Engineer: The target is COX assembly mitochondrial protein from Mesangiospermae: MQAVGSETIPPECERLHSALRECHRRISPGTGREVSCRHLNRGLAQCLVSVACPGEAELVRSLCASGGTSLKRSQCQQAQLSLSICLSSHQN
The starting nanobody, numbered sequentially like the target, is: QVQLQESGGGLVQAGGSLRLSCAASGSTVSSASMTWYRQAPGKQREWVATMFNEDVTFYASSVEGRFTLSRDNAKNTVYLQMNSLKPEDTAVYYCNLVRRRERYWGQGTQVTVSS

A model of the two together, with the target as the first chain:
Amino acid sequence: MQAVGSETIPPECERLHSALRECHRRISPGTGREVSCRHLNRGLAQCLVSVACPGEAELVRSLCASGGTSLKRSQCQQAQLSLSICLSSHQN
Amino acid sequence: QVQLQESGGGLVQAGGSLRLSCAASGSTVSSASMTWYRQAPGKQREWVATMFNEDVTFYASSVEGRFTLSRDNAKNTVYLQMNSLKPEDTAVYYCNLVRRRERYWGQGTQVTVSS
């Protein structure tokens, strides 16, 4: 329980985190890694926001659906900004 | 002291590509949360993308699939690869570093996408 580098991965997300690390380990840095590991990155990202920032994640989900008015697009951008601030607060 | 310098902005036609760089000194990018924001004239700042630890990246819905974050630890630099650029991507792009609850900002780099 000492220091956790730049973050602590929730137990619910550990399997996805391990899978992403293994994908990055197998594939050299570059475009090939990004494409090949993209689905794992999306899965882990979704898991992390659902656990660490559930309120902000729900707002993004509801306000950033396809289509919408100028007001709804602005609300989506504000929700995504709030999510980014919440994510940064988990940086140690 | 922590300093961030953005570069790589410029004028590009719609559909084109640019790669932005954010070089850091005074802190390592691998031990921080690295975020790109952008701001167009008369509009509020918009989140673009975050690299949270070495393993995971997050993207705003408006850029996902078109923009890609990457990092070069040897150069202590984070990159934002921007493909399929649209006029609405026109803005000043700012790099932000968060470490130990402190935020550091660069001066920004202008990206202009013409139709």

Analyst: Every structure and outcome here is computed, and none rests on a binding measurement.

Engineer: The first trial is T57N in the binder's CDR2. Thr57 hydrogen-bonds to the target's Asn41 through both backbone and side chain. What happens?

Analyst: The score is essentially level, so the starting design remains the running best. Asn57 keeps only the backbone bond, which suggests that the side-chain bond contributes little.

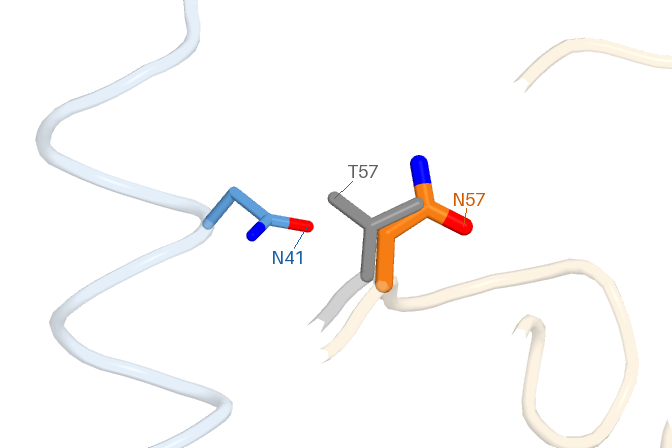
T57N beside the target's Asn41, with the old side chain gray, the new one orange and target residues blue. Only one of the repeated predictions is pictured each time, with dashes for its possible hydrogen bonds; some don't hold up in repeat predictions, and the text doesn't count them.

Engineer: What about N53Y with E54P, also in CDR2? Asn53 grazes the target's Ser6, Ile9 and Gln91, and Glu54 grazes its His24.

Analyst: The pair is predicted to improve binding and becomes the running best. Tyr53 rests against the target's Glu7 and Pro54 against Ile9 and His17, although the binder's Asp55 loses His17. Two rings probably bury more surface than the loosely engaged polar residues, but neither can be credited alone.

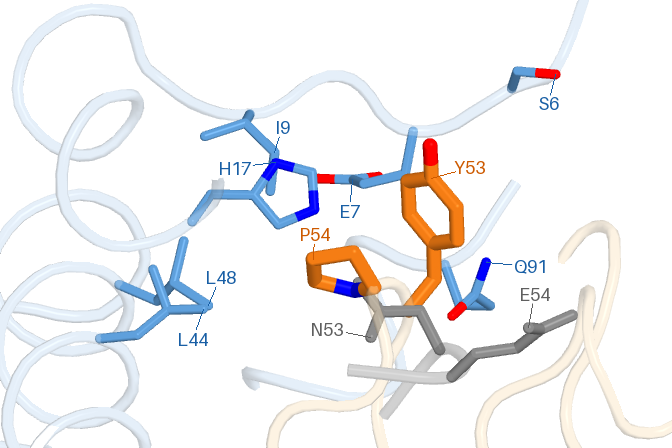
N53Y and E54P, with target residues including Glu7, Ile9 and His17.

Engineer: Next is S33N in CDR1 with V98T in CDR3. Ser33 hydrogen-bonds to the target's Ser88 and touches Gln91, while Val98 leans on Ser88.

Analyst: The predicted effect is negative. Both new residues hydrogen-bond to the target's Gln91 and leave Ser88, and the binder's Ser31 and Tyr37 lose their bonds to Gln91 and Ser84. The new bonds apparently fail to make up for the old ones.

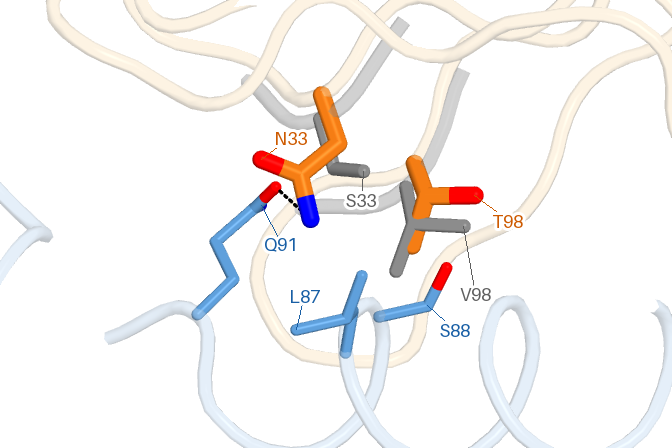
S33N and V98T near the target's Leu87, Ser88 and Gln91.

Engineer: And S33T alone, where serine has that bond to the target's Ser88?

Analyst: It is inferior to the running best by the score. Thr33 bonds to the target's Gln91 in place of Ser88, and the binder's Ser61 loses its backbone bond to Gln80. The extra methyl group may keep the hydroxyl from sitting where serine's does.

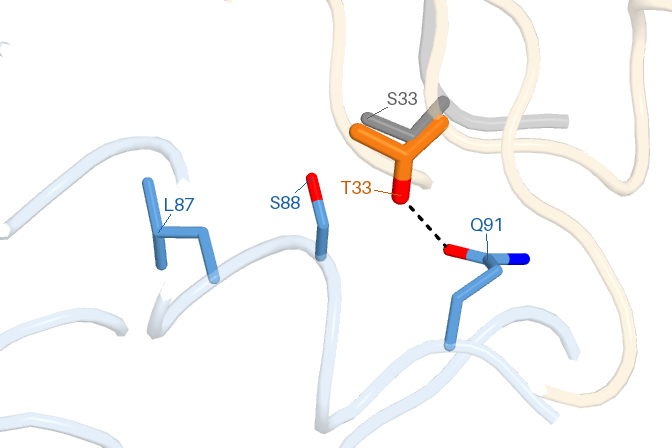
S33T with the target's Leu87, Ser88 and Gln91.

Engineer: Take S33V with P54G. Ser33 contacts the target's Ser88 and Gln91, and Pro54 its Ile9 and His17.

Analyst: This is predicted to impair binding severely, and the binder shifts on the target. Val33 touches the target's Leu87 and Ser88 but has no hydroxyl to offer, while Gly54 makes no lasting contact. The binder's Ser31 and Tyr37 again lose hydrogen bonds. A missing hydroxyl and a more flexible CDR2 could each contribute.

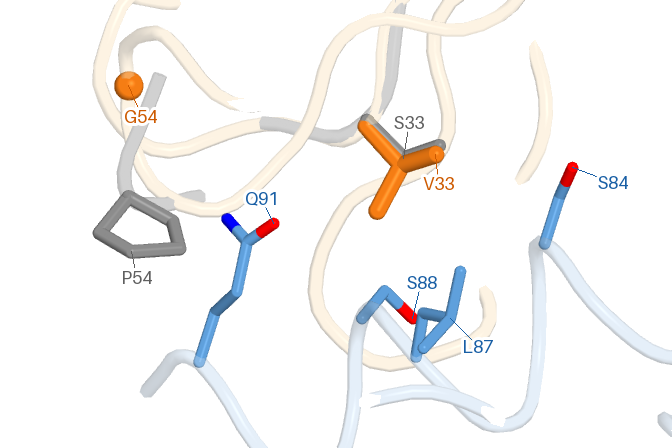
S33V and P54G near the target's Leu87, Ser88 and Gln91, with the old binder laid onto the new pose.

Engineer: How does R103Q in CDR3 fare? Arg103 only brushes the target's Ile85 and Ser88.

Analyst: The predicted effect is strongly negative. Gln103 has no stable contact, and the binder's Ser31 and Glu46 lose hydrogen bonds to the target's Gln91 and Gln77. A long side chain may help support the binder against this helix, though arginine's light contacts hardly explain so large a drop.

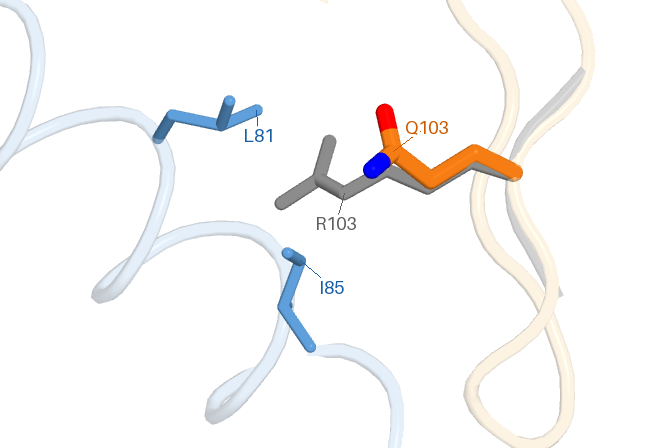
R103Q near the target's Leu81 and Ile85, with the old binder laid onto the new pose.

Engineer: Then comes S31E in CDR1, where Ser31 makes a backbone hydrogen bond to the target's Gln91.

Analyst: The predicted effect is neutral, and the running best stands. Glu31 makes the same bond, which plausibly survives because it does not involve the binder's side chain.

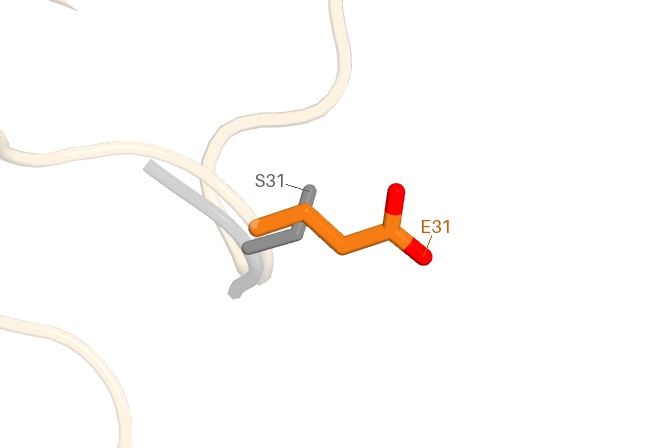
S31E, with no target residue close enough to be drawn.

Engineer: What of S31R with R100Q in CDR3? Ser31 has its backbone bond to the target's Gln91, and Arg100 skims Gln91 and Asn92.

Analyst: That design is far inferior by the score. Arg31 merely grazes the target's Gln91, Gln100 grazes Asn92, and the binder's Ser61 loses its backbone bond to Gln80. These modest differences leave the size of the loss unexplained, and either change could be responsible.

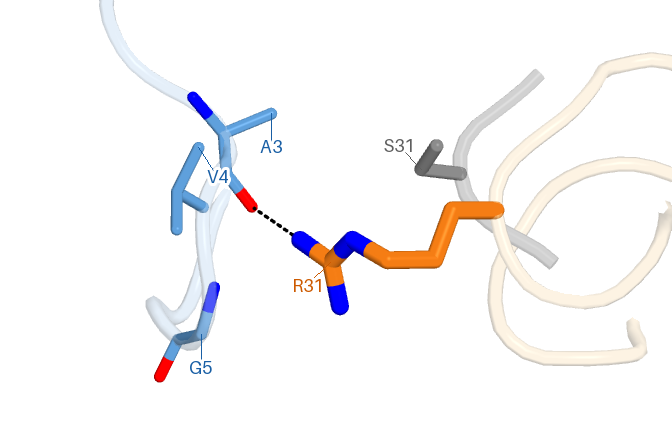
S31R near the target's Ala3, Val4 and Gly5.

Engineer: Consider V56Y with T57F in CDR2. Val56 nestles against the target's Leu44, Ala45 and Leu48, and Thr57 bonds to Asn41.

Analyst: The predicted effect is heavily negative, and the binder cannot be placed reliably, so there are no new contacts to trust. Two aromatic rings are probably too bulky where CDR2 lies close to this helix, although the pair does not show whether one would fit.

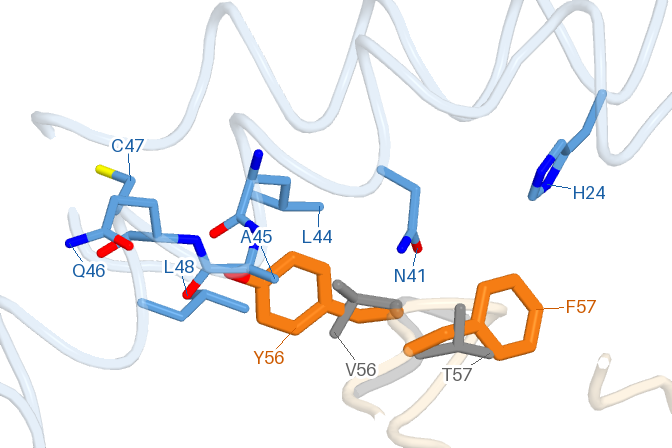
V56Y and T57F laid onto the earlier design's pose, near the target's Asn41, Leu44, Ala45 and Leu48.

Engineer: Another CDR2 trial is F52W. Phe52 lies against the target's Leu87, His90 and Gln91.

Analyst: It is superior by the score and takes over as the running best. Trp52 touches the target's Leu48, Leu87 and His90, and hydrogen-bonds to the backbone of Leu87. The indole likely suits this spot because it spans two helices and adds an NH donor that phenylalanine lacks. The gain comes even though the binder's Ser31 loses its bond and Pro54 loosens from Ile9 and His17.

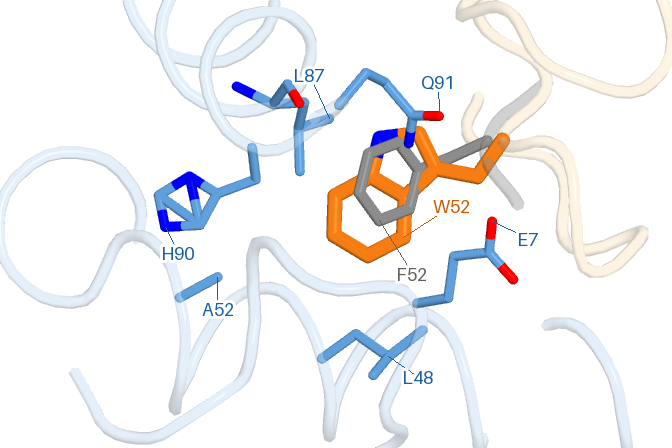
F52W among the target's Leu48, Leu87, His90 and Gln91.

Engineer: From there, what do P54V and R103W do? Pro54 now only skims the target's His17, and Arg103 skims Ile85 and Ser88.

Analyst: The predicted effect is positive, and both changes join the running best. Val54 settles against the target's His17 and Trp103 against Ile85 and Ser88, while the binder's Thr35 gains a hydrogen bond to Ser88. A broad ring could cover helix surface that arginine only brushes and glutamine misses, but its share cannot be separated from valine's.

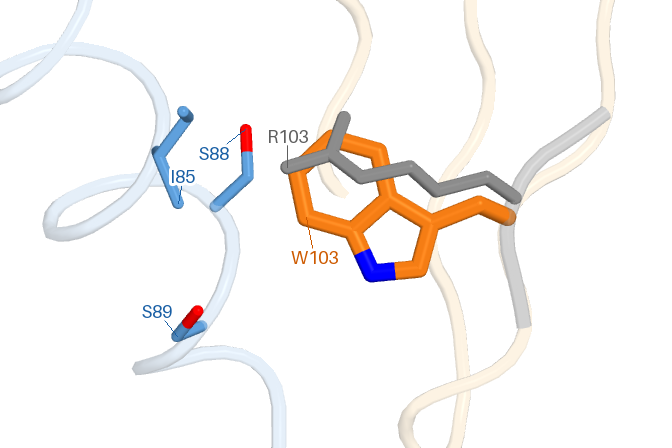
R103W beside the target's Ile85, Ser88 and Ser89.

Engineer: What about Y53K? In this design, Tyr53 rests on the target's Ser6.

Analyst: Predicted binding is about unchanged, so tyrosine stays. Lys53 only brushes the target's Gln91 and Asn92, while the binder's Val54 gains Ile9, Asp55 bonds to His24 and Trp52 loses Val4. These exchanges may cancel out, and the ring at 53 appears dispensable here.

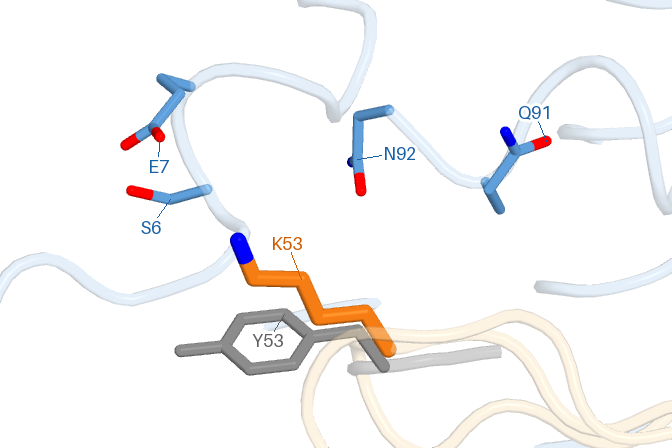
Y53K near the target's Ser6, Glu7, Gln91 and Asn92.

Engineer: Next is F58I in CDR2. Phe58 covers the target's Ala45, Leu48, Val49 and Leu87.

Analyst: The two are comparable by the score, and Phe58 is retained. Ile58 keeps only Leu87, and the binder's Thr35 loses its bond to Ser88. However, the binder's Thr50 reaches Leu87, and its Ser31 and Ser33 gain backbone bonds to Gln91, which may compensate for the smaller hydrophobic side chain.

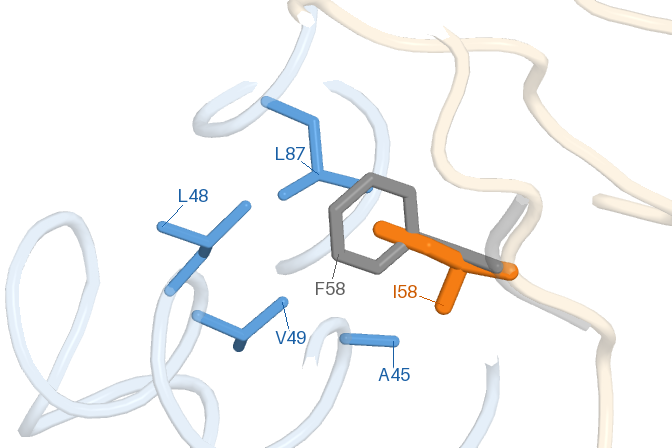
F58I with the target's Ala45, Leu48, Val49 and Leu87.

Engineer: And D55S in CDR2? Asp55 has only glancing contact with the target's Leu20, His24 and Asn41.

Analyst: The predicted effect is negligible, leaving the running best as it is. Ser55 still grazes the target's His24 and Asn41, so the negative charge seems to add little.

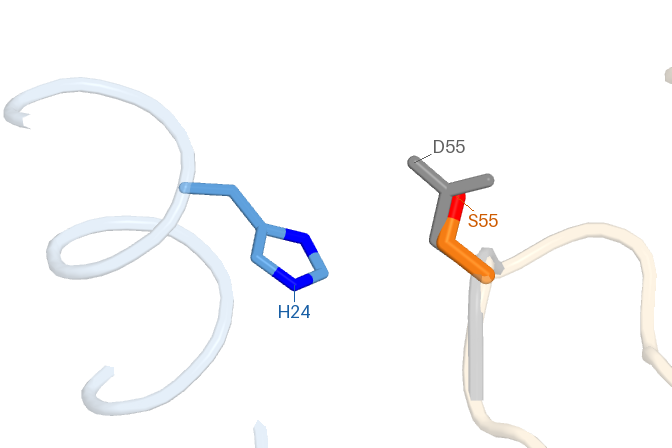
D55S beside the target's His24.

Engineer: How about S31T? By now, Ser31 has no lasting contact with the target.

Analyst: It ties with the running best by the score and is not adopted. Thr31 brushes the target's Glu7 and Gln91, while the binder's Val54 gains Ile9 and Trp52 loses His90. An extra methyl at the edge of the interface probably buries too little to matter.

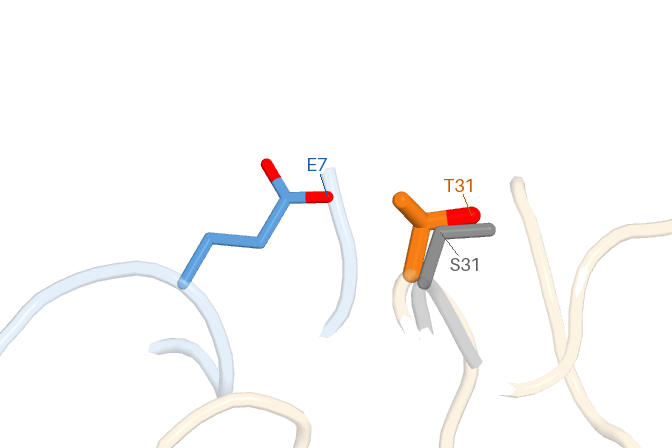
S31T near the target's Glu7.

Engineer: What does D55N do to Asp55's light contacts with the target's Leu20, His24 and Asn41?

Analyst: Predicted binding holds steady, so Asp55 stays. Asn55 skims the same residues, and the binder's Val54 gains Ile9 as Trp52 loses Val4. Together with the serine result, this suggests a position that accepts small polar residues, charged or not.

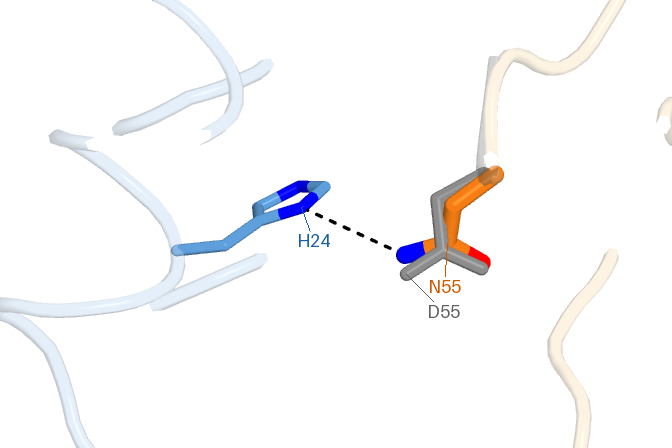
D55N beside the target's His24.

Engineer: Which design is best overall?

Analyst: It carries F52W, N53Y, E54V and R103W relative to the start. It is far superior to the start by the score, and its interface is predicted with confidence. The sequence is: QVQLQESGGGLVQAGGSLRLSCAASGSTVSSASMTWYRQAPGKQREWVATMWYVDVTFYASSVEGRFTLSRDNAKNTVYLQMNSLKPEDTAVYYCNLVRRREWYWGQGTQVTVSS

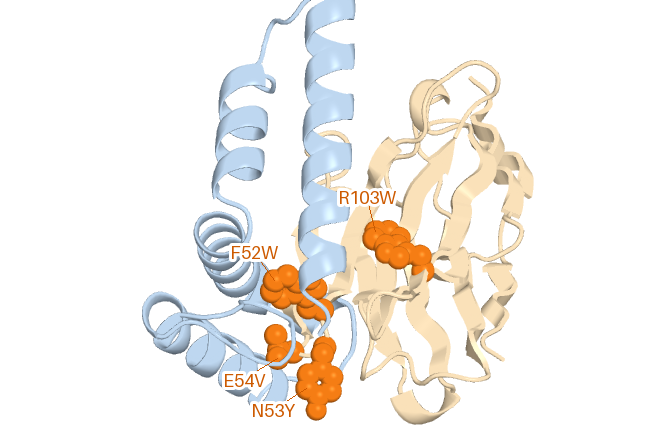
The whole final complex, with the target pale blue, the binder pale orange and side chains that differ from the start as orange spheres.

Engineer: So what does this target want from a binder?

Analyst: The predictions favor hydrophobic cover for its helices. Binder position 52 does best with tryptophan, which bridges the target's Leu48 and Leu87 and bonds to the Leu87 backbone. Compact Val56 and a hydrophobic residue at 58, phenylalanine or isoleucine, lie alongside. Trp103 on the target's Ile85 and Ser88 and Val54 on its His17 are favored as a pair.

On the polar side, the predictions favor serine at binder position 33, which joins Thr35 in bonding to the target's Ser88. The binder's framework also takes part, though no trial changes it: Tyr37 bonds to the target's Ser84, Gln44 to Gln78, Glu46 to Gln77 and Ser61 to Gln80. Framework Trp47 lies along the same helix, and Glu64 forms a salt bridge with the target's Arg42.

Binder positions 31, 53, 55 and 57 tolerate the single changes tried. The predictions argue against replacing Ser33, shortening residue 103 to glutamine, putting aromatic rings at both 56 and 57, and combining S31R with R100Q or S33V with P54G.